# Mutations in a minibinder against a DUF2267 protein

The target was a DUF2267 domain-containing protein, possibly represented here by a single domain. Its binding site spanned helices and loops, combining aromatic and proline surfaces with several arginines and glutamates.

Target sequence: MDDNQFIDLVATRAGTSAEQATALTRATLTTLAERIDGGEARDLADQLPEALRPYAFGPGETAERFGLDVFVERVSGRAEVDVDQARDGVTAVLDVLREALAADAYEQVVAQLPGEFGEVADQSAPYVERTR

Starting 94-residue minibinder: SIKERKKEIDKLIEKKVDENGFTEKEKKELAPYIELFKILLYDVIPGEVTGEAEEAKDRMRRAAENVIKYVKSELAKKLAKTALEVFEEFFENN

The predicted pose of the binder on its target:
Amino acid sequence: MDDNQFIDLVATRAGTSAEQATALTRATLTTLAERIDGGEARDLADQLPEALRPYAFGPGETAERFGLDVFVERVSGRAEVDVDQARDGVTAVLDVLREALAADAYEQVVAQLPGEFGEVADQSAPYVERTR
Amino acid sequence: SIKERKKEIDKLIEKKVDENGFTEKEKKELAPYIELFKILLYDVIPGEVTGEAEEAKDRMRRAAENVIKYVKSELAKKLAKTALEVFEEFFENN
């Protein structure tokens, strides 16, 4: 999947323009890189389309520990959209990542996210056997 | 205003990128890095209001250091150093 295909899928799934989907994708990847450990952020970057790789370079080796509300707020500010649009954008980007990444790579990223991300990160997944 | 300060950051980025000798072709190649550092620099502005400015500054510094440490492109490393110059001039104000 190249960067144009990635952005087009995000635009379709978030119901936005290509320009807004680009902003949401950049903001979500930047925020994701802050939320996961640096080694795994770099592994994620290696599987991204080349134009999206820089956004997965996080600020260090240790993840910041924040929840979904802070994640969505950062995306909202960075993409200059309201919180509802940011939530839809995060959902769309994670959904496209699920298709763009190898299955085990996607699961490694999602495994680092708190359980409240489960409904956002796994919208198309058939089972949800999670212990809260 | 936040919007005016973002425009001031944009102008300083353009000034420093030109002063440091990036060609138009190089700027197009580096556009994703330029946009990354814009995102991180912009974060500091609302952080000054919310009391989270030091955290936003730390994220900006460390992301630039990560690019310098891990990215193989010497051009991308030079851009990350340029972004740190913008950060220091705009927010550290010495």
């Amino acid at each position: 999947m190249d960067d144009n295909q990635f952005i087009d899928l995000v635009a379709t799934r978030a119901g936005t323009s290509a320009e807004q989907a680009t902003a949401l994708t950049r903001a979500t990847l930047t925020t994701l890189a802050e939320r996961i450990d640096g080694g795994e952020a770099r592994d994620l970057a290696d599987q991204l389309p080349e134009a999206l790789r820089p956004y997965a370079f996080g600020p260090g080796e240790t993840a910041e520990r924040f929840g979904l509300d802070v994640f969505v707020e950062r995306v909202s500010g960075r993409a200059e959209v309201d919180v509802d649009q940011a939530r839809d954008g995060v959902t769309a980007v994670l959904d496209v990542l699920r298709e763009a990444l190898a299955a085990d790579a996607y699961e490694q990223v999602v495994a680092q996210l708190p359980g409240e991300f489960g409904e956002v990160a796994d919208q198309s997944a058939p089972y949800v056997e999670r212990t809260r | 205003s936040i919007k005016e300060r973002k425009k001031e950051i944009d102008k300083l980025i353009e000034k420093k990128v030109d002063e440091n000798g990036f060609t138009e072709k190089e700027k197009k190649e580096l556009a994703p890095y330029i946009e990354l550092f814009k995102i991180l620099l912009y974060d500091v502005i609302p952080g000054e209001v919310t009391g989270e400015a030091e955290e936003a500054k730390d994220r900006m510094r460390r992301a630039a250091e990560n690019v310098i440490k891990y990215v193989k492109s010497e051009l991308a490393k030079k851009l990350a150093k340029t972004a740190l110059e913008v950060f220091e001039e705009f927010f550290e104000n010495n």

All structures were modeled, so every binding effect is a prediction rather than a measurement. Each trial mutated the running best binder, which met the target mainly through its helices 2 and 3.

## Trial 1: Arg62Lys/Tyr70His

In binder helix 3, Arg62 lay against target Pro59 and hydrogen-bonded to its backbone, while Tyr70 touched target Arg42 and hydrogen-bonded to Glu61. Predicted binding was essentially unchanged, and the starting design was kept. Lys62 still touched Pro59, and His70 hydrogen-bonded to Arg42, perhaps offsetting the lost bonds.

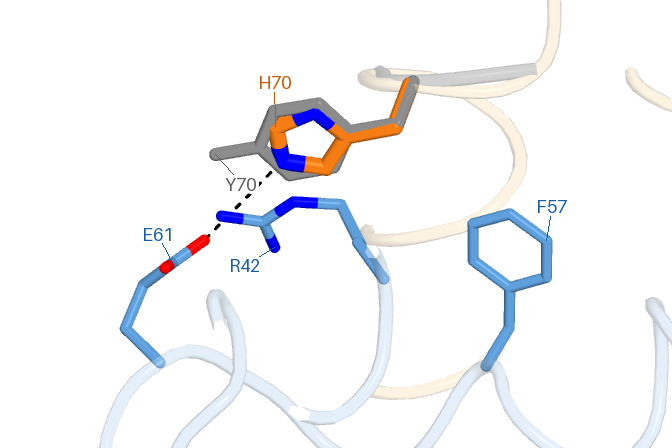
Tyr70His, with the old side chain gray, the new one orange, and target Arg42, Phe57 and Glu61 blue. These views use one predicted model apiece and draw its polar contacts as dashes; some don't hold up in repeat predictions, and the text doesn't count them.

## Trial 2: Glu35Trp/Tyr70Asp

Glu35, in binder helix 2, formed a salt bridge with target Arg26 and touched Tyr55; binder Tyr70 met target Arg42 and Glu61. The pair was predicted to be severely damaging. Trp35 spread onto target Ala27 and Thr30, and Asp70 paired with Arg42. These gains apparently could not repay the losses, including salt bridges to target Arg26 and Glu80.

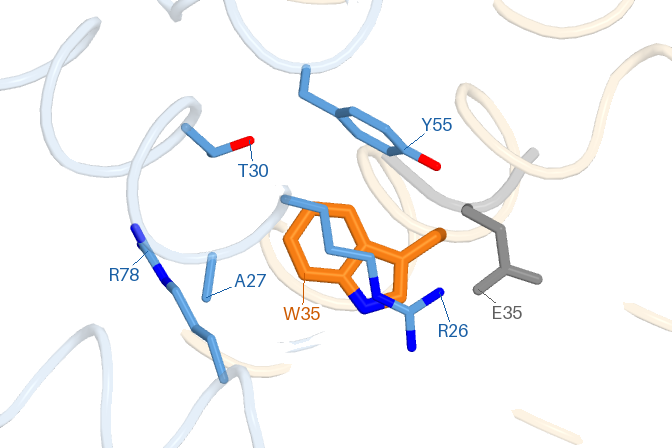
Glu35Trp with target Arg26, Ala27, Thr30 and Tyr55.

## Trial 3: Pro32Asn

Pro32, in binder helix 2, rested against target Ala51, Pro54 and Tyr55. Predicted binding improved, and this variant became the running best. Asn32 kept that packing and added hydrogen bonds to target Arg26, Tyr55 and the Ala51 backbone. Its small amide probably satisfied polar groups that proline's ring could not.

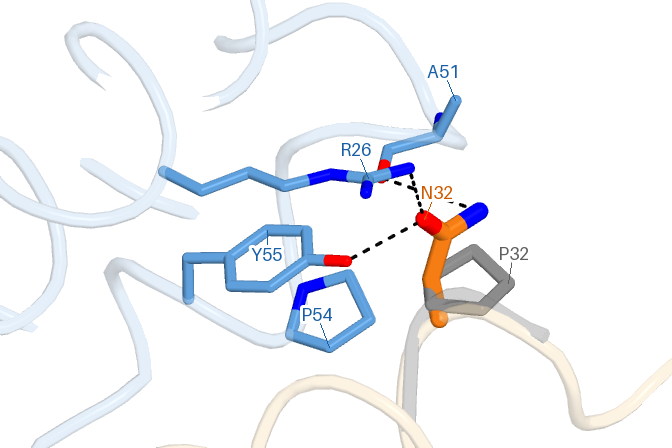
Pro32Asn with target Arg26, Ala51, Pro54 and Tyr55.

## Trial 4: Asn32Trp/Val67Met

Binder Asn32 held those hydrogen bonds, whereas Val67 in helix 3 had no lasting target contact. Predicted binding was greatly reduced. Trp32 reached target Ile7, Thr22 and Leu52 but lacked the amide's bonds, and Met67 touched target Pro54. Binder Glu35 and Ile39 left target Tyr55, suggesting that added bulk displaced helix 2.

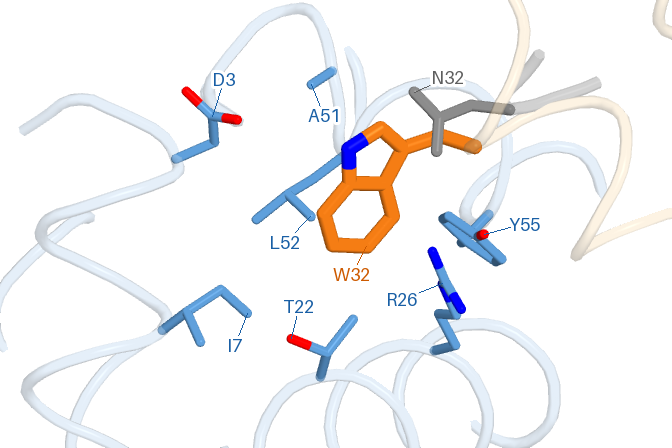
Asn32Trp with target Ile7, Thr22, Arg26, Leu52 and Tyr55.

## Trial 5: Val49Leu/Asn66Phe

Val49 in binder helix 2 touched target Gly77, and Asn66 in helix 3 hydrogen-bonded to the backbone of target Gly58. Together the mutations reduced predicted binding. Leu49 made no consistent contact, while Phe66 exchanged the hydrogen bond for packing against target Arg42 and Phe57. Either loss could have mattered.

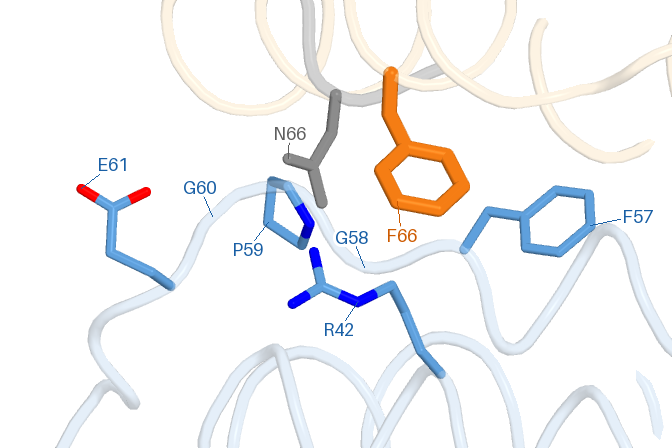
Asn66Phe with target Arg42, Phe57 and Gly58.

## Trial 6: Asn66Leu

Binder Asn66, the partner of target Gly58, was replaced alone. This was predicted to be damaging. Leu66 leaned on target Pro59, but its side chain could not hydrogen-bond. As with phenylalanine, nonpolar contact seemed a poor substitute for bonding to this loop's backbone.

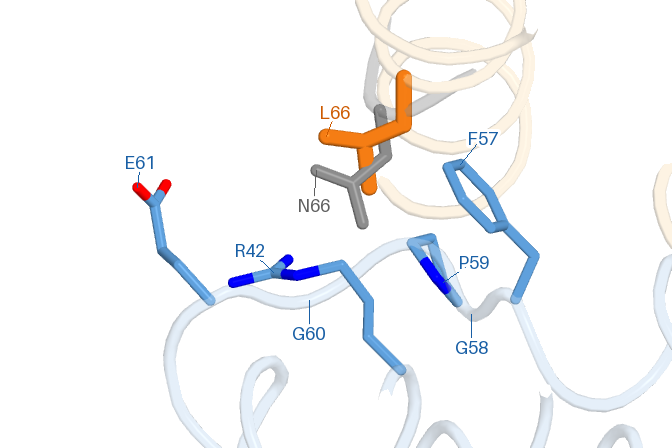
Asn66Leu with target Phe57, Gly58 and Pro59.

## Trial 7: Tyr33Phe

Tyr33 in binder helix 2 sat against target Pro54. Removing its hydroxyl was predicted to be tolerated, though the mutation was not carried forward. Phe33 made the same contact, so the ring was probably sufficient.

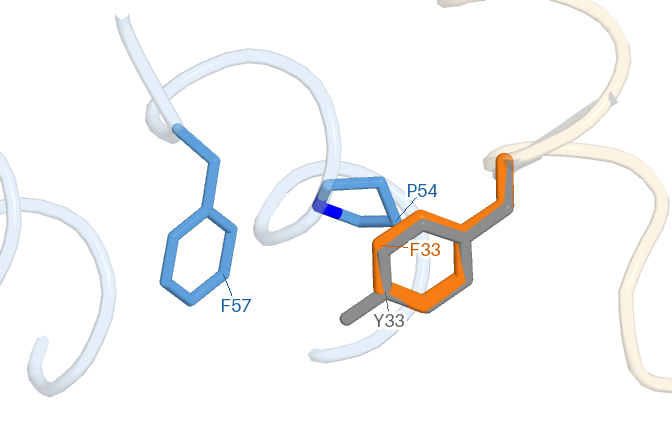
Tyr33Phe with target Pro54 and Phe57.

## Trial 8: Leu36Glu/Arg62Val

Leu36 in binder helix 2 contacted target Tyr55, and binder Arg62 touched target Pro59. Predicted binding was sharply reduced, and the binder could not be placed reliably. Burying a charge beside Tyr55 may have been costly, but the two mutations were not separated.

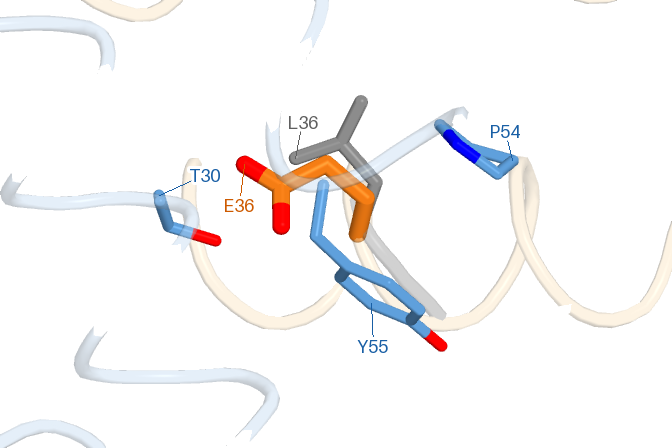
Leu36Glu laid onto the earlier design's pose, with target Thr30, Pro54 and Tyr55.

## Trial 9: Tyr33Phe/Val67Leu

Binder Tyr33 touched target Pro54, while binder Val67 had no regular partner. The combination was predicted to be highly damaging. Phe33 stayed on Pro54 and Leu67 reached target Pro54 and Phe57, but binder Asp43 lost its salt bridge to target Arg78. Since Tyr33Phe alone was tolerated, the larger Leu67 was the likely cause, perhaps by shifting the binder.

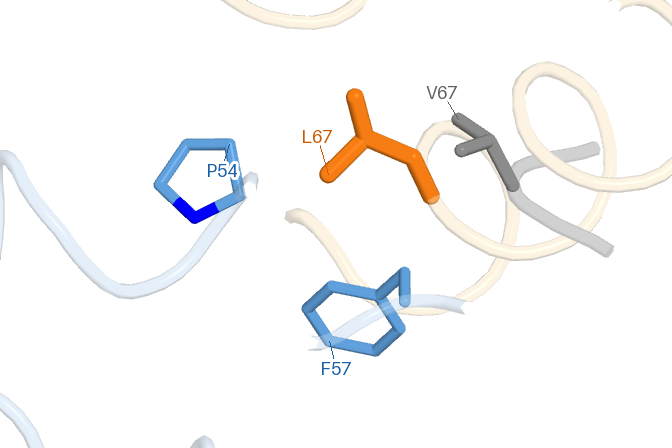
Val67Leu with target Pro54 and Phe57.

## Trial 10: Asn32Gly/Tyr70His

Binder Asn32 bonded to target Arg26, Ala51 and Tyr55, and binder Tyr70 to target Glu61. The result was reduced predicted binding. His70 hydrogen-bonded to target Arg42 and Glu61, whereas Gly32 only grazed target Pro54 and Tyr55. Losing the amide was a plausible cause, although it was not tested alone.

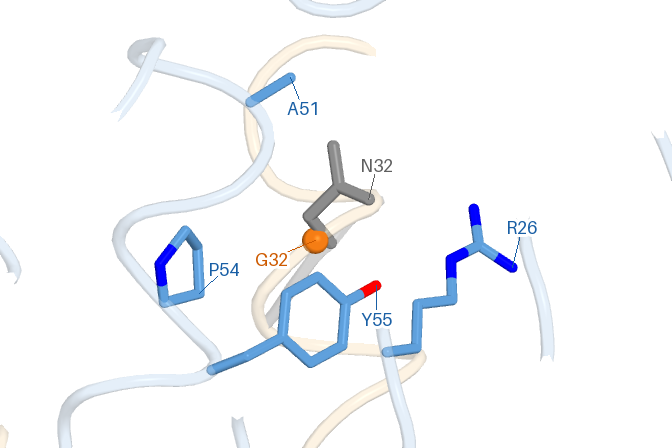
Asn32Gly with target Arg26, Ala51, Pro54 and Tyr55.

## Trial 11: Leu36Arg/Ile39Asn

In binder helix 2, Leu36 and Ile39 both pressed against target Tyr55, with Ile39 also touching target Arg78. Predicted binding was greatly reduced. No dependable bound arrangement emerged, possibly because polar side chains had replaced the nonpolar cover over Tyr55.

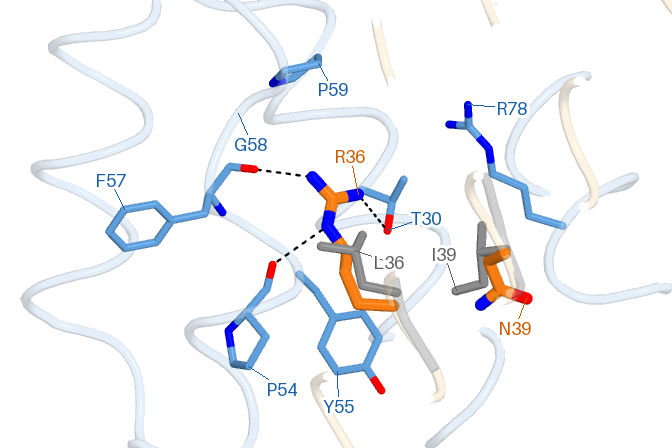
Leu36Arg/Ile39Asn with target Thr30, Pro54, Tyr55 and Arg78.

## Trial 12: Leu36Ala/Arg59Glu

Binder Leu36 lay on target Tyr55, and Arg59 in binder helix 3 formed salt bridges with target Glu34 and Glu64. Changing both was predicted to be very damaging. Ala36 touched target Pro54 and Tyr55, while Glu59 faced the two glutamates with a like charge. Repulsion and the smaller side chain at 36 may both have contributed.

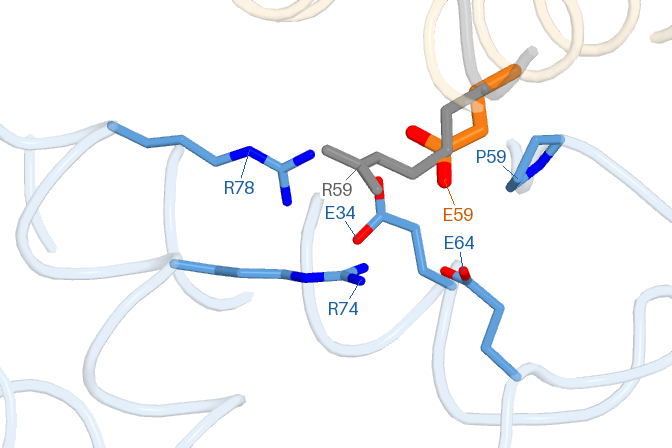
Arg59Glu with target Glu34, Pro59 and Glu64.

## Trial 13: Arg59His/Val71Met

Binder Arg59 bridged the same glutamates, and Val71, in a binder loop, touched target Phe57. Predicted binding was reduced. Met71 kept that contact, while His59 replaced the salt bridges with hydrogen bonds. A mostly neutral histidine may have suited the acidic pair less well, though methionine could have shared the cost.

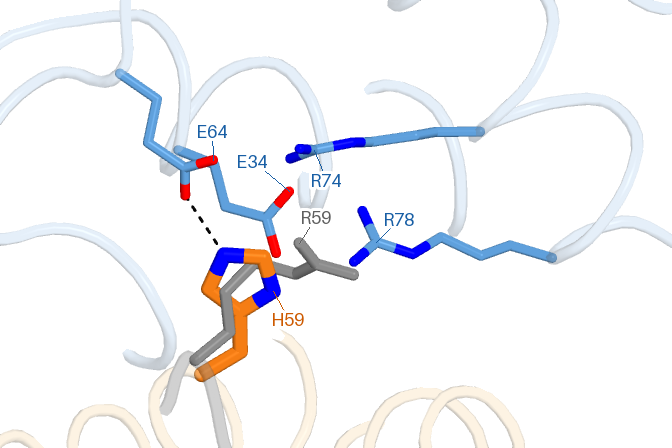
Arg59His with target Glu34, Glu64, Arg74 and Arg78.

## Trial 14: Pro46Arg/Arg62Lys

Pro46 in binder helix 2 had no persistent target contact, and binder Arg62 rested on target Pro59. The pair was predicted to be advantageous, and both mutations joined the running best. Arg46 touched target Gly77 and hydrogen-bonded to its backbone, despite the nearby positive charge of target Arg78; Lys62 only brushed Pro59. The new bond or the removal of a helical proline may have helped, but neither mutation was isolated.

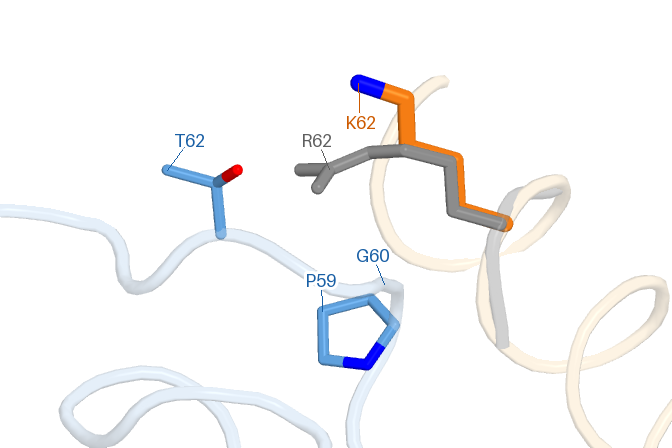
Arg62Lys with target Pro59, Gly60 and Thr62.

## Trial 15: Asn32Tyr/Glu35Lys

Binder Asn32 hydrogen-bonded to target Arg26, Ala51 and Tyr55, while binder Glu35 touched Arg26 and Tyr55. These mutations strongly reduced predicted binding. Tyr32 lacked the amide's bonds, and Lys35 put a positive charge beside Arg26. Both changes were plausibly unfavorable.

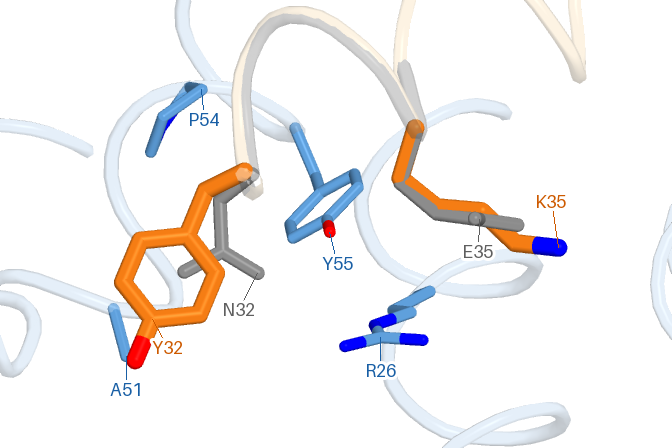
Asn32Tyr/Glu35Lys with target Arg26, Ala51, Pro54 and Tyr55.

## Trial 16: Arg59Ala

In the running best, binder Arg59 paired with target Glu34 while lying near target Arg74 and Arg78. Shortening it was predicted to be damaging. Ala59 scarcely reached Glu34, and binder Ala63 lost contact with target Pro59. The salt bridge apparently outweighed any repulsion from the neighboring arginines.

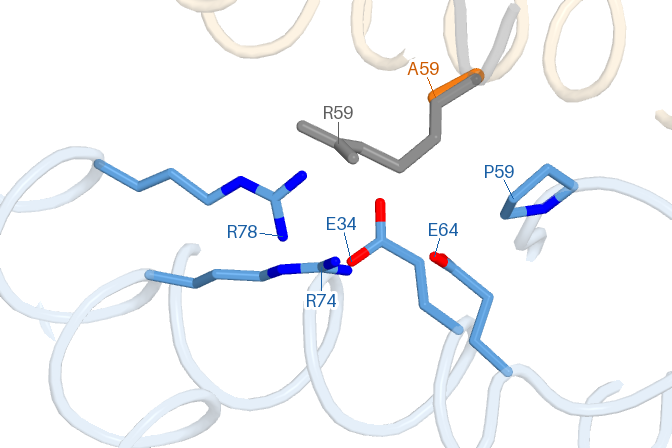
Arg59Ala with target Glu34, Pro59, Arg74 and Arg78.

## The final design: Pro32Asn/Pro46Arg/Arg62Lys

The best design overall carried the mutations from trials 3 and 14. Its predicted binding was greatly improved over the start, and its interface was modeled with confidence.

Final sequence: SIKERKKEIDKLIEKKVDENGFTEKEKKELANYIELFKILLYDVIRGEVTGEAEEAKDRMRKAAENVIKYVKSELAKKLAKTALEVFEEFFENN

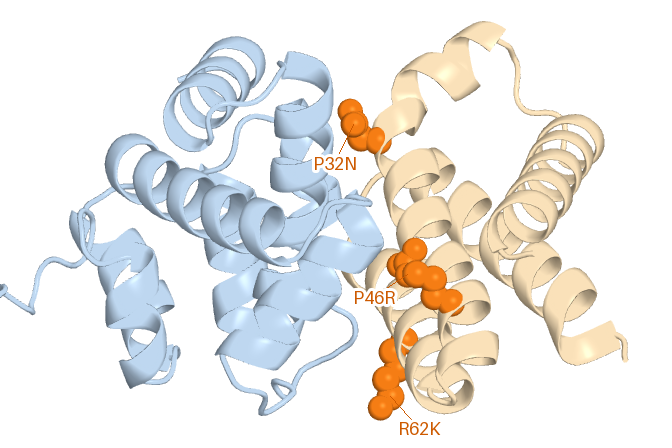
The final complex, with the target pale blue, the binder pale orange, and side chains differing from the start as orange spheres.

## What this target wants from a binder

On binder helix 2, the predictions favored a small amide at 32, bonding to target Arg26, Ala51 and Tyr55, with nonpolar Leu36 and Ile39 covering Tyr55. Either tyrosine or phenylalanine served at 33. The best design also had Glu35 beside target Arg26, Asp43 paired with target Arg78, and Arg46, introduced together with Lys62, reaching the backbone of target Gly77.

On helix 3, they favored arginine at 59 for target Glu34, asparagine at 66 for the backbone of target Gly58, and a compact valine at 67. Lysine at 62 and histidine at 70 were tolerated together.

The predictions argued against aromatics or glycine at 32, charge at 36, nonpolar replacements at 66, extra bulk at 67, and like charges facing target Arg26 or the Glu34 and Glu64 pair, although much of this evidence came from paired mutations. Variants that gained packing while giving up hydrogen bonds or salt bridges repeatedly had reduced predicted binding.